The target is a rubrerythrin diiron-binding domain-containing protein from Geoalkalibacter.

Target sequence: MQEFFDICSEIESTMCLIYRRMAHAVRGNEKLQELMLQLAKDEADHANQVRYARVLPQSESFAGVKIGKSRLELLLLKAQSLLRDLENDPPTEKHALLKAIELEEEFIGVHVGTAVEFKDEKLKERFSMLARDDEKHVGTLRAYFNAFYSPVT

Starting minibinder sequence: MTILKEAYNEAVARGIDPEDMLDVISKILSGEYSIDIMDLSDEEVDDFLAIKEAVEEAVRRKRAQ

Folding the sequences together gives this model.
């Protein structure tokens, strides 16, 4: 359980760094920059809440996990690859949005709130709310993309 | 044995440079290649990770020469 949460919190922290890097790249667009910075702040908070789960009494709090550690490792590697690409070659706004949407949608499937079996209903609800926050991130990013990058006649 | 493992074994048998294999792995991870690695089965994910480690080790040995 502890290693699973370590990988999850590292994914959240990596996503925070991704959004900060994107915010720097799009600094000429104040509205988009503020969106990216808010997403970064949300991911940092999520990483801290996953670290909280790591220090809970494991046998009393959790029944197990629904996904394999290798699946999380693959997502972490993908997130780290994106971060390195952003550090080496600043993205366009369109590229940043597309990559953020892709990564967020992949993360929803392996989120702590989805993948962990909780023994405590209050813990389950707490982490389910974090998963719903990430779903809202996808919705916000897609709404922005559709408003500014969808074809118009 | 997965299609990924078979392709890796063939590349090794053909003497493909480990640096070139590492470049392919990086492009798969970045999404530059059209392979959707998140759609892979659990066995294919395990094989991909094992291949990545093997290629990285081969690159480290080559660079130390």
């Amino acid at each position: 359980m502890q290693e699973f949460f370590d990988i999850c919190s590292e994914i959240e922290s990596t996503m925070c760094l991704i959004y900060r890097r994107m915010a720097h790249a799009v600094r000429g667009n104040e509205k988009l920059q503020e969106l990216m910075l808010q997403l970064a702040k949300d991911e940092a908070d999520h990483a801290n809440q996953v670290r909280y789960a790591r220090v809970l009494p494991q046998s009393e709090s959790f029944a197990g996990v629904k996904i394999g550690k290798s699946r999380l490792e693959l997502l972490l590697l993908k997130a780290q690859s994106l971060l390195r690409d952003l550090e080496n070659d600043p993205p366009t706004e369109k590229h940043a949005l597309l990559k953020a949407i892709e990564l967020e949608e992949e993360f929803i499937g392996v989120h702590v709130g989805t993948a962990v079996e909780f023994k405590d209903e209050k813990l389950k609800e707490r982490f389910s709310m974090l998963a719903r926050d990430d779903e809202k991130h996808v919705g916000t990013l897609r709404a922005y993309f559709n408003a500014f990058y969808s074809p118009v006649t | 044995m997965t299609i990924l493992k078979e392709a890796y074994n063939e590349a090794v048998a053909r003497g493909i440079d480990p640096e070139d294999m590492l470049d392919v792995i990086s492009k798969i991870l970045s999404g530059e290649y059209s392979i959707d690695i998140m759609d892979l089965s659990d066995e294919e994910v395990d094989d991909f990770l094992a291949i990545k480690e093997a290629v990285e080790e081969a690159v480290r040995r080559k660079r130390a020469q």

All structures here are generated by a model, and every effect on binding is predicted from them rather than measured.

What happens when the binder is changed from S to D at position 41?

The design ranks about the same, so the starting sequence remains the template, the best design so far on which each edit is made. This loop residue only grazes the target's R71, as either serine or aspartate. The added negative charge probably sits too far to the side to gain much from the arginine.

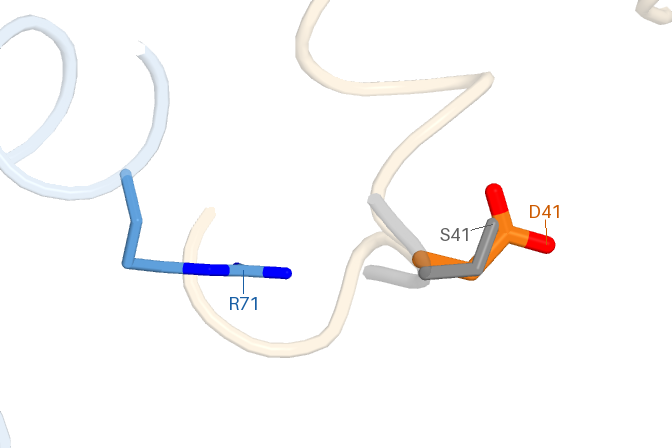
S to D at position 41 is shown beside target R71, with the old side chain gray, the new one orange and the target residue blue. Dashes in these pictures mark polar contacts in a single prediction; only those that persist from model to model count as bonds in the text.

How does D to N at position 36 fare?

It ranks better and becomes the template. In the binder's loop, D36 holds a negative charge near the target's E106, also negative. Asparagine is similar in shape but neutral, and rests against E106, so relief of repulsion is the likely benefit. Contacts also appear elsewhere, with binder L29, M38 and L49 meeting target K78, I67 and L74, respectively.

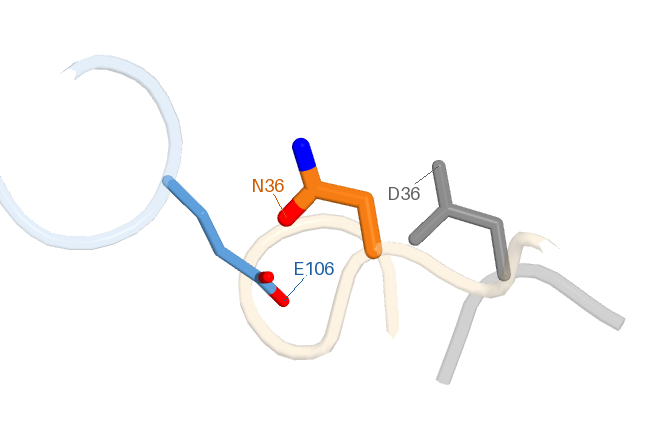
D to N at position 36 is shown with target E106.

What does the same exchange, D to N at position 46, do?

The ranking is essentially unchanged, and the template keeps D46. Either side chain hydrogen bonds from the binder's third helix to the target's S70, which suggests that this neutral hydroxyl has no need of a charged partner.

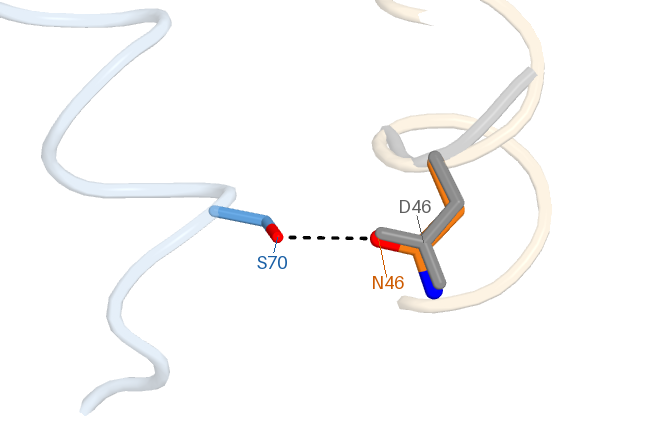
D to N at position 46 appears beside target S70.

What comes of L to A at position 29?

The calculation strongly disfavors it. L29, in the binder's second helix, lies against the target's L77 and K78, while the alanine variant cannot be placed on the target with confidence. A lone methyl group probably falls short of the nonpolar surface offered by that leucine and the lysine's carbon chain.

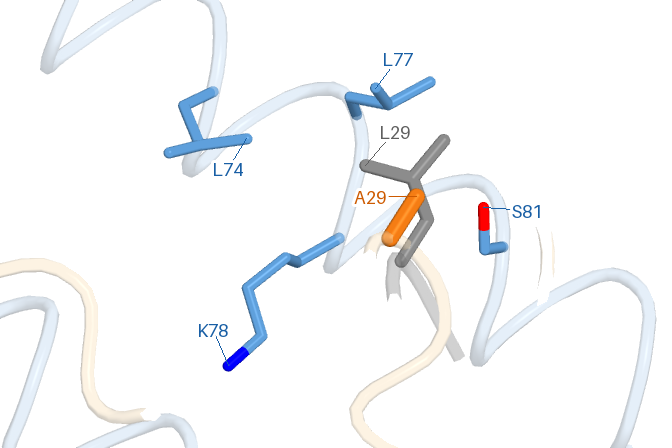
L to A at position 29 is drawn with target L74, L77, K78 and S81.

And L to V at position 29?

This ranks worse, though the drop is smaller than with alanine, and L29 stays. Again no reliable binding arrangement emerges. Valine is hydrophobic but shorter than leucine and branched near the backbone, so covering the target's L77 and K78 seems to take reach as well as nonpolar character.

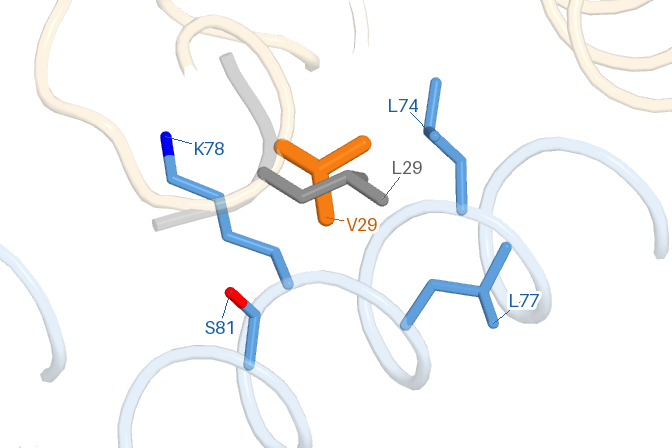
L to V at position 29 is drawn with target L74, L77, K78 and S81.

How does the design respond to F to E at position 48?

It ranks far lower. F48, in the binder's third helix, presses on the target's L74, and with glutamate the model is unsure where the binder sits. A carboxylate is costly to strip of water and gets nothing in return from a leucine, which plausibly accounts for the loss.

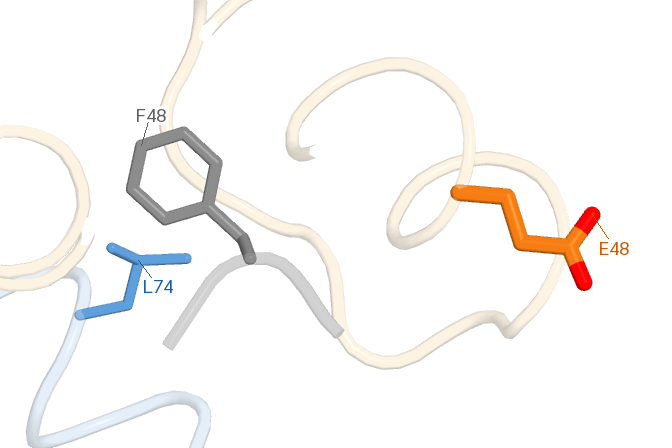
F to E at position 48 is shown near target L74, with the variant laid onto the earlier design's pose.

What is the effect of L to D at position 40?

The edit is heavily disfavored. The binder's loop residue L40 hydrogen bonds to the target's R71 through its backbone, whereas the variant has no dependable placement. Aspartate has the same backbone, so that contact alone does not explain the result. The leucine side chain may help hold the loop in shape.

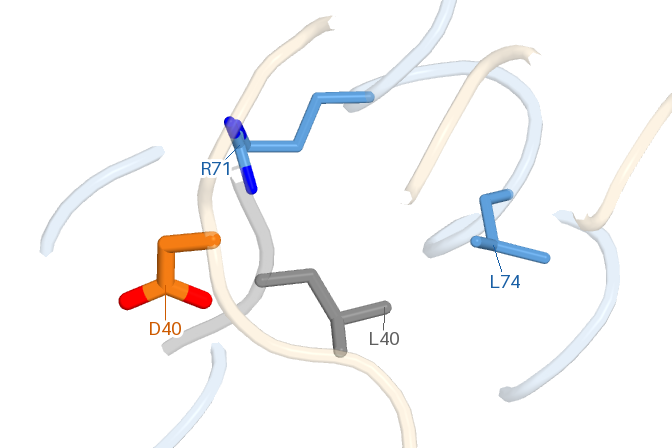
L to D at position 40 is shown with target R71 and L74, the variant overlaid on the earlier design's pose.

Where does D to T at position 42 leave the design?

It ranks lower than the template. D42, in the binder's third helix, forms a salt bridge with the target's R71. Neutral threonine cannot supply that charge pairing, a likely reason for the decline, although the variant's modelled complex is too uncertain to show what it does instead.

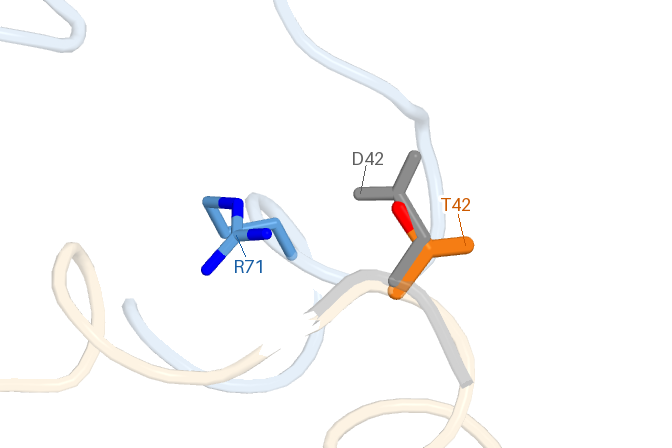
D to T at position 42 appears with target R71.

What about I to Y at position 37?

The calculation disfavors it. From the binder's loop, I37 makes backbone hydrogen bonds to the target's R71 and E106 and nestles against L74, L75 and E106. Tyrosine leaves the binding geometry unresolved, perhaps because its long ring and polar tip do not fit this enclosed spot.

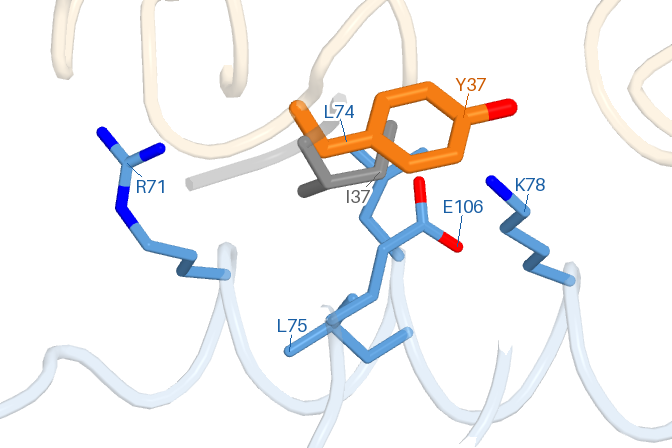
I to Y at position 37 is shown among target R71, L74, L75, K78 and E106.

How does L to Q at position 29 compare with the template?

It ranks far worse. In place of leucine's contacts with the target's L77 and K78, there is no trustworthy interface to inspect. Glutamine has ample length but ends in a polar amide. Together with the alanine and valine trials, this suggests that the position needs both size and hydrophobicity.

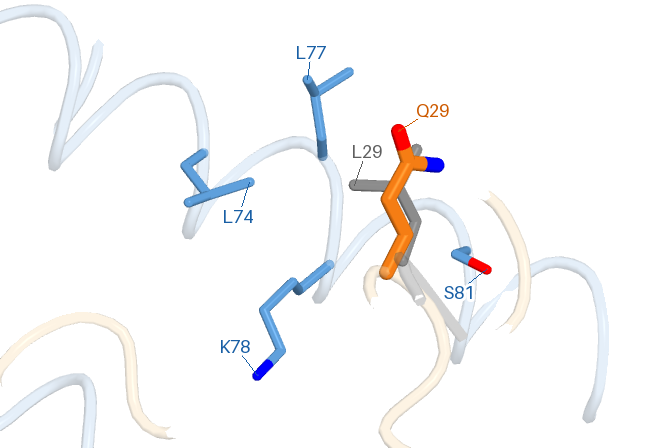
L to Q at position 29 is drawn with target L74, L77, K78 and S81.

What follows from I to V at position 37?

This edit is favored, and it joins N36 in the template. Valine keeps the backbone hydrogen bonds to the target's R71 and E106 and the contacts with L74 and L75. It no longer leans on target E106, and touches R71 and K78 instead. Given the tyrosine result, a compact nonpolar side chain appears to settle here more easily than a larger one.

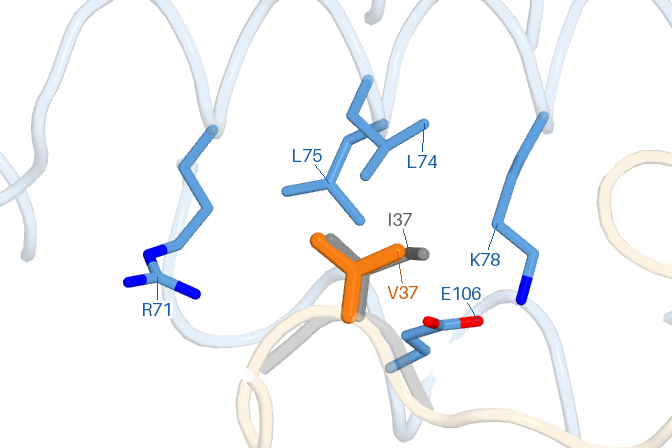
I to V at position 37 is shown among target R71, L74, L75, K78 and E106.

With V37 in the binder, how does L to D at position 40 turn out?

Once more it ranks far lower. The template's L40 still offers its backbone to the target's R71, and the aspartate variant again finds no convincing position. Whatever leucine contributes, possibly support for the loop, the nearby valine does not make it dispensable.

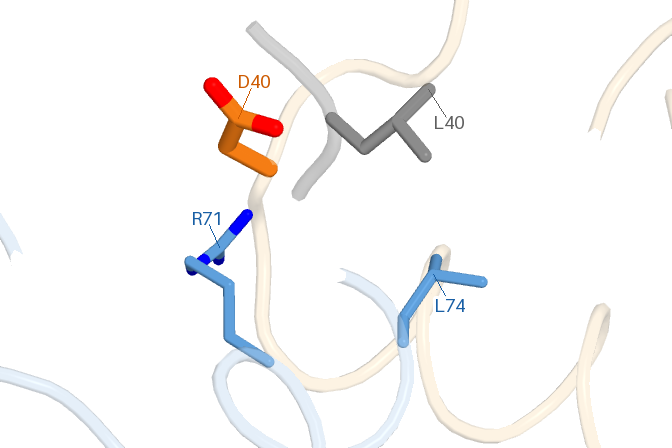
L to D at position 40 appears near target R71 and L74, with the variant superposed on the earlier design's pose.

What does the calculation make of S to W at position 30?

The edit is strongly disfavored. S30, in the binder's second helix, only brushes the target's S81, D85 and K99, and with tryptophan the complex cannot be modelled confidently. The bulky ring probably crowds this polar patch. Light contact need not mean that there is room to fill.

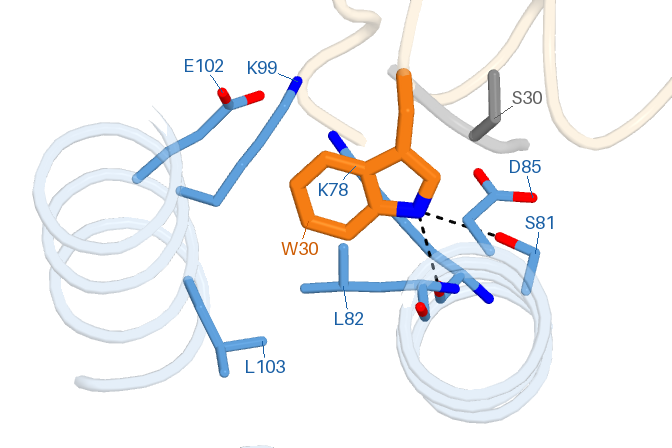
S to W at position 30 is shown with target K78, S81, L82, D85, K99, E102 and L103.

What happens with E to D at position 56?

The design ranks far higher and becomes the template, carrying N36 and V37 along. Neither acid makes a lasting target contact from this position in the binder's third helix. Elsewhere, binder L29 and S30 come to rest on the target's S81, and S30 hydrogen bonds to it, while binder V37 stops packing against target R71 and K78. The shorter side chain may subtly alter how the binder sits, but the contacts offer no direct explanation for so large a gain.

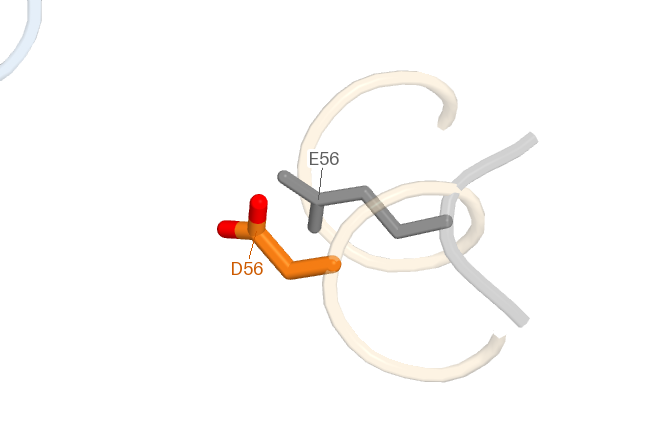
E to D at position 56 is shown with no target residue near enough to draw.

On this template, what is the result of L to A at position 29?

It ranks far worse, as it did before. Binder L29 now lies across the target's S81 as well as L77 and K78, and trimming it to alanine again leaves the docking in doubt. The leucine appears to remain an anchor.

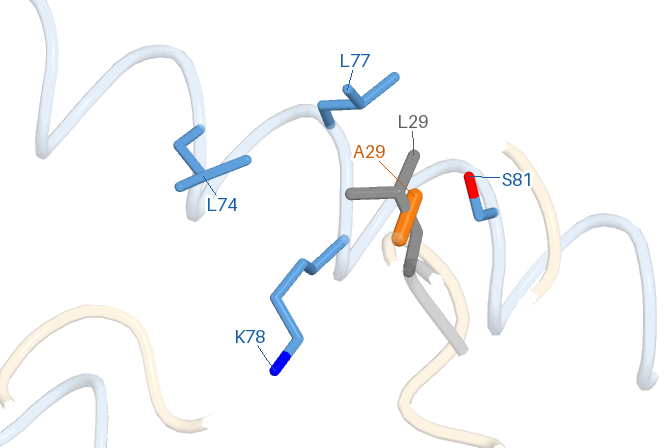
L to A at position 29 appears with target L74, L77, K78 and S81.

How does G to N at position 31 do?

It ranks lower, so glycine stays. In the binder's loop, G31 makes a backbone hydrogen bond to the target's K99. Asparagine instead hydrogen bonds to target K78 and E102 and lies against K78. Binder V37 and M38 gain contact with target R71 and G109, respectively, but binder L29 loses its packing on target S81, and S30 on S81 and L82. The new bonds seem not to repay the looser fit of the second helix.

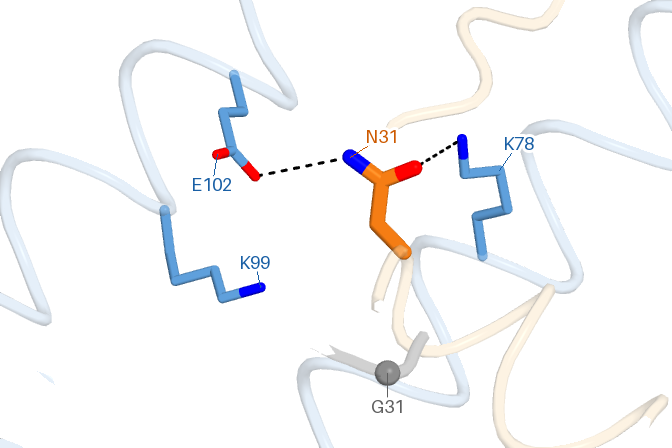
G to N at position 31 is shown with target K78, K99 and E102, the old binder laid onto the new pose.

What does I to E at position 35 bring?

The calculation disfavors it by a wide margin. Both versions of this loop residue make a backbone hydrogen bond to the target's K78, and glutamate adds no salt bridge. Binder V37 gains contact with target E106, binder M38 trades target R71 for G109 and V110, and binder S30 loses target L82. These shifts suggest that isoleucine helps position the loop, though the cause is uncertain.

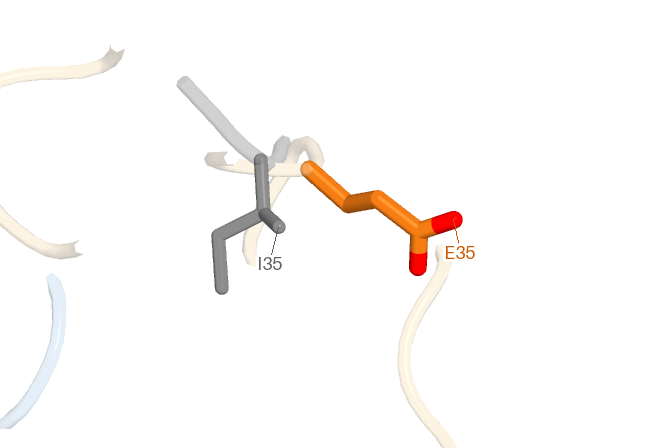
I to E at position 35 is shown without any target residues drawn.

Which design ranks highest overall?

It combines D to N at position 36, I to V at position 37 and E to D at position 56. It ranks far better than the start, and its interface is predicted with confidence.

Its sequence: MTILKEAYNEAVARGIDPEDMLDVISKILSGEYSINVMDLSDEEVDDFLAIKEAVDEAVRRKRAQ

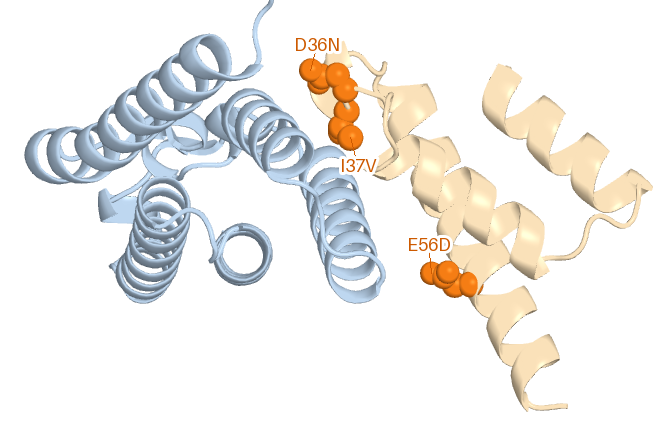
The whole final complex has the target in pale blue and the binder in pale orange, with side chains that differ from the start as orange spheres.

What does this target want from a binder?

The predictions favor nonpolar cover for the target helix bearing L74, L75 and L77. On the binder, that means leucine at position 29, compact valine at 37 and phenylalanine at 48, with further contacts from the untested V45 and L49. Around these, they favor an acid at binder position 42 to pair with target R71, and a neutral amide at 36 beside target E106. Either aspartate or asparagine at 46 can serve target S70.

The binder's small S30 and G31 suit the polar patch around target S81, D85 and K99. The loop that follows uses its backbone to hold target R71, K78 and E106, and ranks better with hydrophobic I35 and L40 than with acids there. Aspartate is preferred to glutamate at binder position 56, for unclear reasons.

The calculations weigh against a shorter or polar side chain at binder position 29, large rings at 30 or 37, asparagine at 31, threonine at 42, and negative charge at 35, 36, 40 or 48.